# Swap by swap: a minibinder for an HTH hxlR-type protein

The target is an HTH hxlR-type domain-containing protein from the Terrabacteria group.

Target sequence: MSDPICPGSIERLLEILEGKWTLLLLRHLFNGVKRFGELRRALHPISPKTLTDRLRLLEEREIVTRTVYSEVPLHVEYQLTERGRRLEPIFIAMGVWVQSDASDPKNEPVSKSLSS

Starting minibinder: SREEIVERARRRAEELSRALRENGLEGLARAFDRIIDSLLEAIEEAGSPEQFEELIELFGLLAGLAEIPLRARQ

A model of the two together, with the target as the first chain:
Amino acid sequence: MSDPICPGSIERLLEILEGKWTLLLLRHLFNGVKRFGELRRALHPISPKTLTDRLRLLEEREIVTRTVYSEVPLHVEYQLTERGRRLEPIFIAMGVWVQSDASDPKNEPVSKSLSS
Amino acid sequence: SREEIVERARRRAEELSRALRENGLEGLARAFDRIIDSLLEAIEEAGSPEQFEELIELFGLLAGLAEIPLRARQ
Repeated sequence: MSDPICPGSIERLLEILEGKWTLLLLRHLFNGVKRFGELRRALHPISPKTLTDRLRLLEEREIVTRTVYSEVPLHVEYQLTERGRRLEPIFIAMGVWVQSDASDPKNEPVSKSLSS
Repeated sequence: SREEIVERARRRAEELSRALRENGLEGLARAFDRIIDSLLEAIEEAGSPEQFEELIELFGLLAGLAEIPLRARQ
């Protein structure tokens, strides 16, 4: 049976997700295999250096894998590893949880209350 | 305005961080502070209205995640 999320587990999750743009980068990678240029356009105005650094860090954490195809011109793709794909249900669950709270006026999602 | 939304987000983040610390969850509070600071910077630099909305949604998800241990301690 799934246990409640303990604070230490949430802390470790946030450490994996930390960094400017990291959450948005992961969100786009949930949609499939991406080339560097696709990610850079989706995350505009991210600098190439920041994107490279974020991708390298996620590779080191075994969240993202980088595949180089020996073609002319060189073809490089990024995608989530099996470990990285396990983050997607967590993002979905958080969204569902927040939306279910929105049916109670006192629990309106922060994102929605910030927009109004 | 976007400025008002960012101000409210910052205030909410400060409230959550304080609540986490008051409940003895300092490690979680530090992790939350770091990711929220980075996210707020991204929100201020958002390159389109669509990206701004997406980042605000992510802020809401993180705030909701941080609230879970607080509800368990109520």

Every structure and binding verdict here comes from computation, and none from experiment.

## 1. E45M and L58F

In the starting binder, Glu45 on helix 2 forms a salt bridge with target Lys20, while Leu58 on helix 3 nestles among target Leu23, Leu24, Arg27 and Phe91. With methionine and phenylalanine in their places, predicted affinity falls sharply.

The model cannot place this binder reliably, so there are no new contacts to read. A lost charge pair or a crowding ring could be responsible. The start remains the running best.

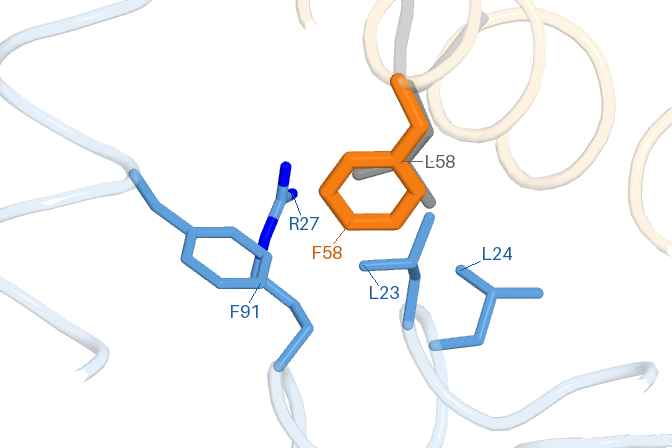
L58F with target Leu23, Leu24, Arg27 and Phe91, showing the old side chain in gray, the new in orange and target residues in blue. Only one of the repeated predictions is pictured each time, with dashes for its possible hydrogen bonds; a bond that most other predictions lack is treated as absent in the text.

## 2. L28F and A42I

Both swaps enlarge residues on binder helix 2: Leu28, which touches target Ile10 and Glu11, and Ala42, which rests against target Trp21. This candidate is less likely to bind, by the model, and is dropped.

Phe28 meets target Ile10 and Leu14, and Ile42 reaches target Lys20 as well as Trp21. Binder Ile35 trades target Leu23 for Leu14. The extra bulk may shift the helix, though neither swap can be singled out.

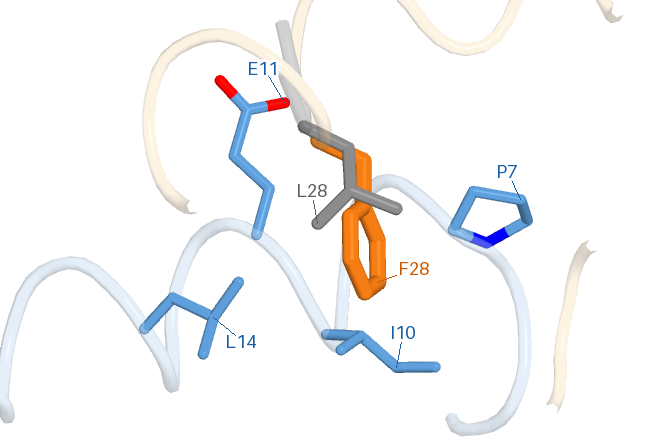
L28F beside target Pro7, Ile10, Glu11 and Leu14.

## 3. G27A and L58I

Binder Gly27, on helix 2, only grazes target Glu11. It becomes alanine, while Leu58, in its pocket of target Leu23, Leu24, Arg27 and Phe91, becomes isoleucine. Predicted affinity falls, so neither is kept.

Ala27 is just as peripheral, and Ile58 keeps the target leucines but loses Arg27 and Phe91. Isoleucine branches closer to the backbone and may fit less well, although the alanine could also contribute.

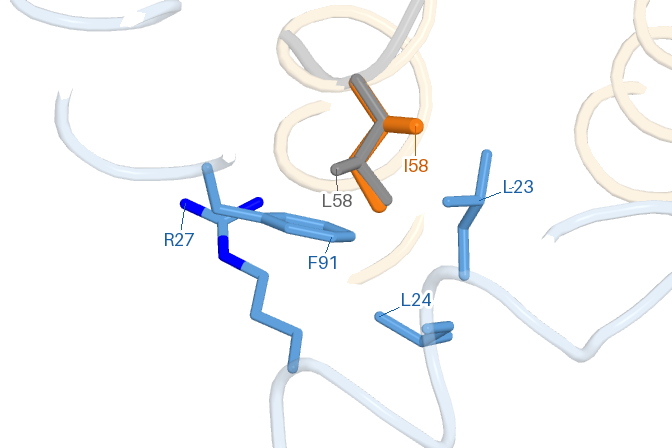
L58I among target Leu23, Leu24, Arg27 and Phe91.

## 4. L61E

Leu61, on binder helix 3, lies against target Met94. Glutamate here makes the design less likely to bind, by the model, and leucine stays.

Glu61 gives up Met94 for a salt bridge with target Arg27. That arginine already pairs with binder Glu57, so another acid may add too little to repay the lost packing.

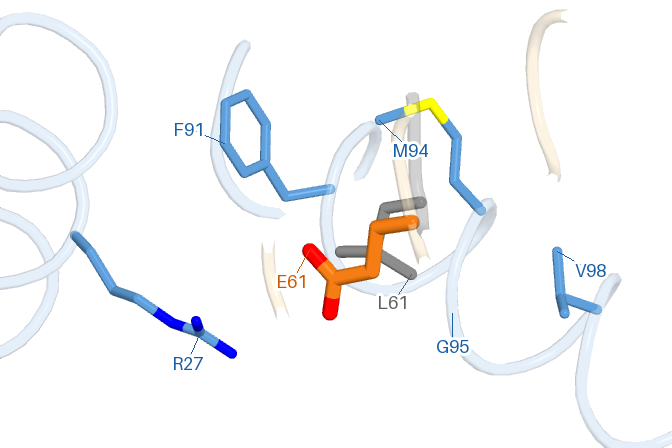
L61E with target Arg27, Phe91, Met94, Gly95 and Val98.

## 5. A42T

Binder Ala42, whose methyl group touches target Trp21, becomes threonine. Predicted affinity rises sharply, making this the new running best.

Thr42 still leans on Trp21 and now hydrogen-bonds to its backbone. Binder Glu45 also gains a hydrogen bond to Trp21, and binder Phe32 and Ile35 pick up target Leu14, though some contacts elsewhere lapse. Threonine probably suits this spot because it offers both a methyl for packing and a hydroxyl for the backbone. The isoleucine in candidate 2 has no such polar group.

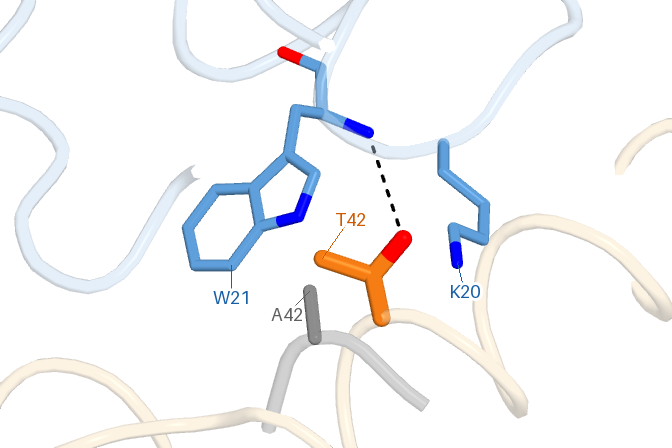
A42T next to target Lys20 and Trp21.

## 6. E45W and L58I

In the running best, binder Glu45 pairs with target Lys20 and hydrogen-bonds to Trp21, while binder Leu58 contacts target Leu23, Leu24 and Arg27. With tryptophan and isoleucine substituted, predicted affinity falls, and the pair is discarded.

Ile58 keeps the same neighbors, but Trp45 only skims target Trp21 and Pro45. The lost polar contacts are the likelier cause, although this candidate does not isolate them.

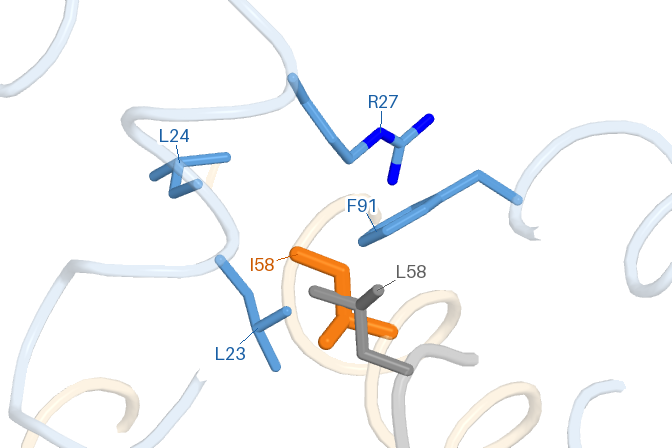
L58I surrounded by target Leu23, Leu24, Arg27 and Phe91.

## 7. E45N

Binder Glu45, the partner of target Lys20 and Trp21, changes alone to the shorter, neutral asparagine. The result is less likely to bind, by the model, so glutamate stays.

Asn45 makes neither the salt bridge nor the hydrogen bond and hardly reaches target Trp21 and Pro45. Binder Glu41 pairs with Lys20 instead, apparently without making up the loss. Position 45 seems to need glutamate's charge, its reach, or both.

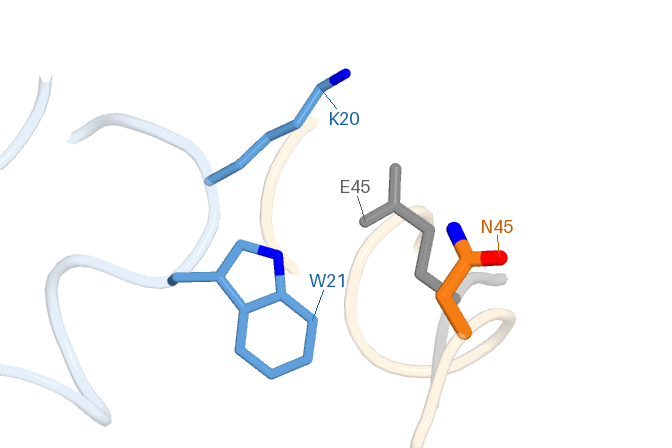
E45N near target Lys20 and Trp21.

## 8. I5Y and G27R

Binder Ile5, on helix 1, sits against target Leu114, and binder Gly27 brushes target Glu11. When they become tyrosine and arginine, predicted affinity falls steeply. Neither carries forward.

The new arginine forms a salt bridge with target Glu11, but Tyr5 makes only glancing contact with target Val110 and Leu114. Poorer packing there may outweigh the new charge pair, or the arginine may itself disturb the fit.

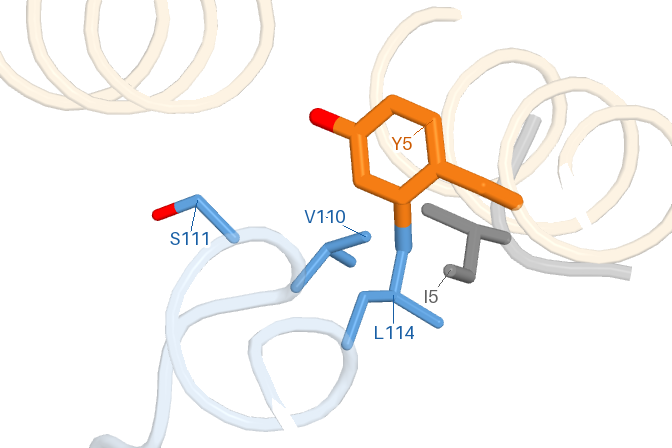
I5Y with target Val110, Ser111 and Leu114, the old binder overlaid on the new pose.

## 9. R71E

Arg71, near the end of binder helix 3, has no consistent target partner in the running best. Reversing its charge leaves predicted affinity about level, and the swap is not adopted.

Glu71 just grazes target Trp97, and binder Ile68 gains contact with target Ile10. With little to lose here, the charge probably matters little.

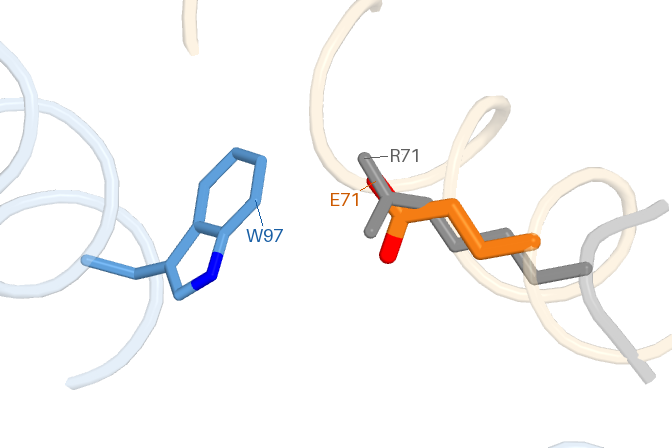
R71E beside target Trp97.

## 10. L61D

Binder Leu61, still against target Met94, becomes aspartate. By the model, this candidate is about as likely to bind as the running best, which stands.

Asp61 retains the Met94 contact that glutamate loses in candidate 4. Keeping that contact may matter more than staying hydrophobic, although the two acids are tested on different parent designs.

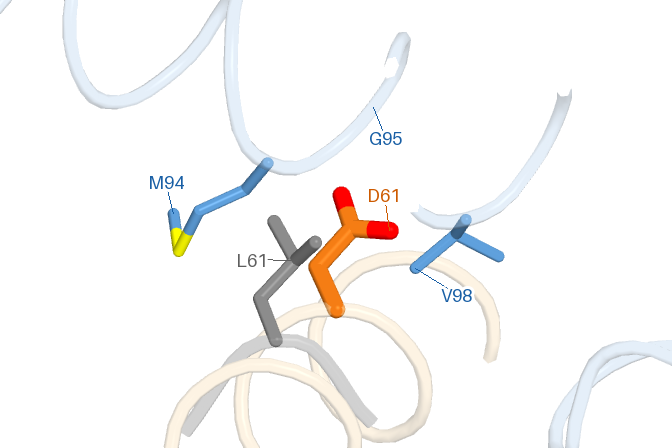
L61D with target Met94, Gly95 and Val98.

## 11. E41M

On binder helix 2, Glu41 lies along target Lys20 without forming a salt bridge in the running best. Methionine produces no clear change in predicted affinity and is not kept.

Met41 lies along the same lysine. Either side chain can presumably supply a carbon chain for this contact, while binder Glu45 provides the opposite charge.

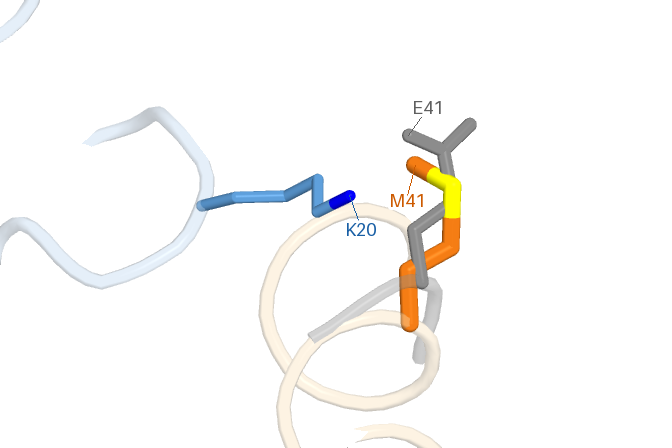
E41M alongside target Lys20.

## 12. E7A and P69V

Binder Glu7, on helix 1, makes no lasting target contact, while Pro69, on helix 3, touches target Pro7 and Ile10. With alanine and valine there, predicted affinity rises, and both swaps join A42T in the running best.

Ala7 stays off the interface, and Val69 only brushes target Ile5 and Ile10. Binder Arg8 gains packing against target Leu114, but other contacts disappear, so the interface does not explain the gain. Removing a proline may make helix 3 more regular, and alanine favors helices, but neither swap is tested alone.

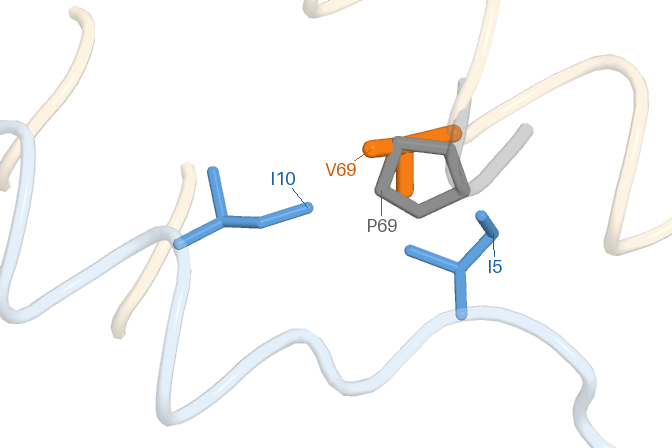
P69V with target Ile5 and Ile10, the old binder overlaid on the new pose.

## 13. R8E and L55K

Binder Arg8, on helix 1, rests on target Leu114, and binder Leu55, on helix 3, on target Leu24. Reversing the first residue's charge and giving the second a charge makes the design far less likely to bind, by the model. Both swaps are rejected.

No dependable arrangement of the complex emerges. Burying lysine against a leucine is plausibly costly, but losing the arginine could hurt too.

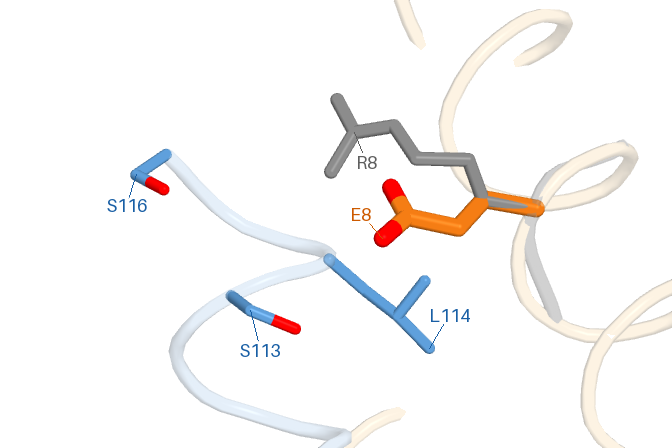
R8E with target Ser113, Leu114 and Ser116, the variant overlaid on the earlier design's pose.

## 14. N23R and I35A

Binder Asn23, on helix 1, has no regular target partner, whereas Ile35, on helix 2, touches target Leu14, Leu17, Glu18 and Leu23. After the swaps to arginine and alanine, predicted affinity is essentially unchanged, and the running best holds.

Arg23 stays off the interface, and Ala35 keeps only target Glu18. Binder Val69 and Arg73 gain contacts with target Ile10 and Pro7, respectively, which may compensate. A well-connected residue is not necessarily indispensable.

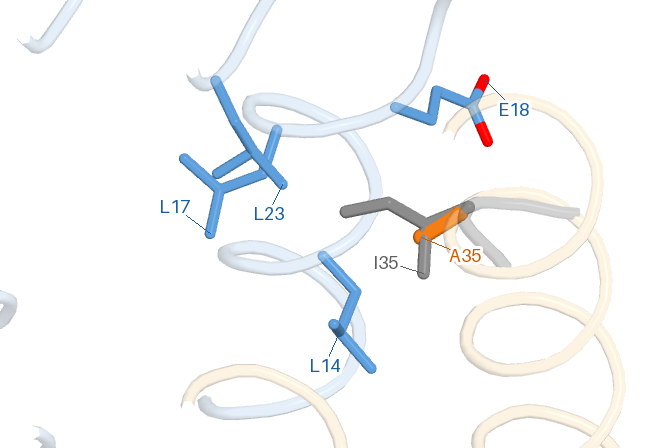
I35A among target Leu14, Leu17, Glu18 and Leu23.

## 15. E45F and I68E

Phenylalanine replaces binder Glu45, the partner of target Lys20 and Trp21, and glutamate replaces Ile68, which meets target Trp97 from helix 3. Predicted affinity falls a long way, and the candidate is set aside.

Phe45 scarcely reaches target Trp21 and Pro45, while Glu68 touches target Ile5 and Trp97. Losing Glu45's polar contacts probably hurts again, and an acid between hydrophobic residues may add to the cost.

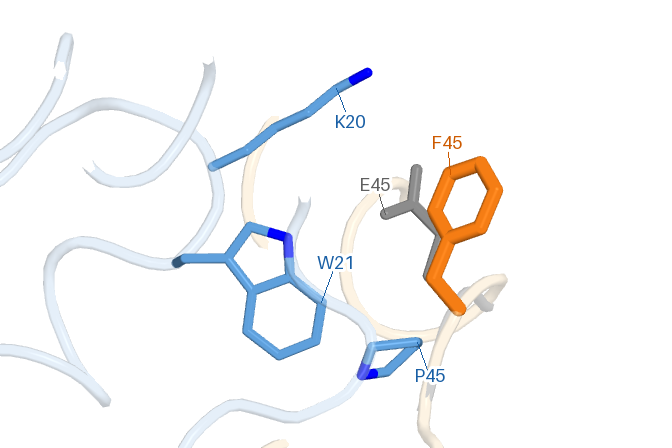
E45F near target Lys20, Trp21 and Pro45.

## 16. R71E

In the current running best, binder Arg71 forms a salt bridge with target Asp101, giving this charge reversal a different setting. The candidate is neither more nor less likely to bind to any clear degree, by the model, so arginine stays.

Glu71 loses the bridge and settles against target Trp97. Either that packing compensates or this peripheral charge pair is worth little.

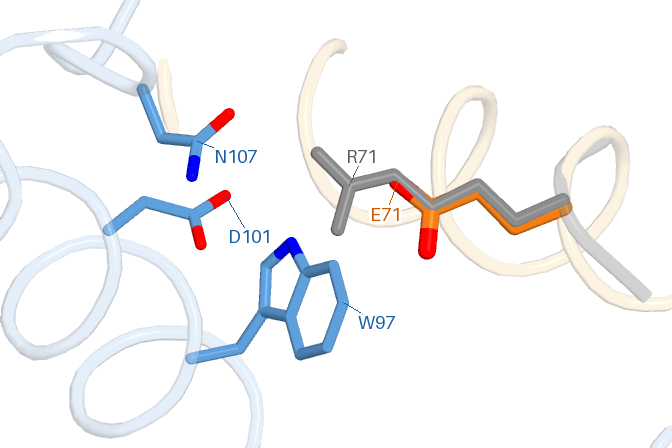
R71E with target Trp97, Asp101 and Asn107.

## What this target wants from a binder

The overall best is candidate 12, carrying E7A, A42T and P69V, with predicted affinity far above that of the start.

Final minibinder: SREEIVARARRRAEELSRALRENGLEGLARAFDRIIDSLLETIEEAGSPEQFEELIELFGLLAGLAEIVLRARQ

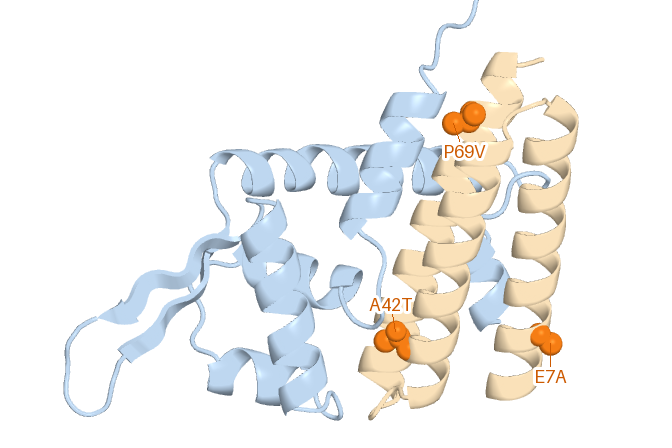
The final complex, with the target in pale blue, the binder in pale orange and the side chains changed by E7A, A42T and P69V as orange spheres.

Most clearly, the predictions favor well-placed polar groups facing target Lys20 and Trp21: threonine at binder position 42 to reach the backbone, and glutamate at 45 for a salt bridge and a hydrogen bond. Single swaps support both.

They also favor keeping aliphatic side chains at binder Leu55 and Leu58, around target Leu24, and at binder Ile5, which joins Arg8 against target Leu114. That evidence comes from paired swaps, as does the preference for Ala7 with Val69. Binder position 61 appears to need a side chain that stays on target Met94. Positions 41 and 71 tolerate the swaps tried, as do 23 and 35 when changed together.

The predictions argue against replacing binder Glu45 or putting glutamate at 61 and, less certainly, against aromatic rings at 5, 28 or 58, isoleucine at 42 or 58, and charges at 55 or 68. A new salt bridge is not enough reason to keep a swap, since candidates 4 and 8 each gain one while predicted affinity falls.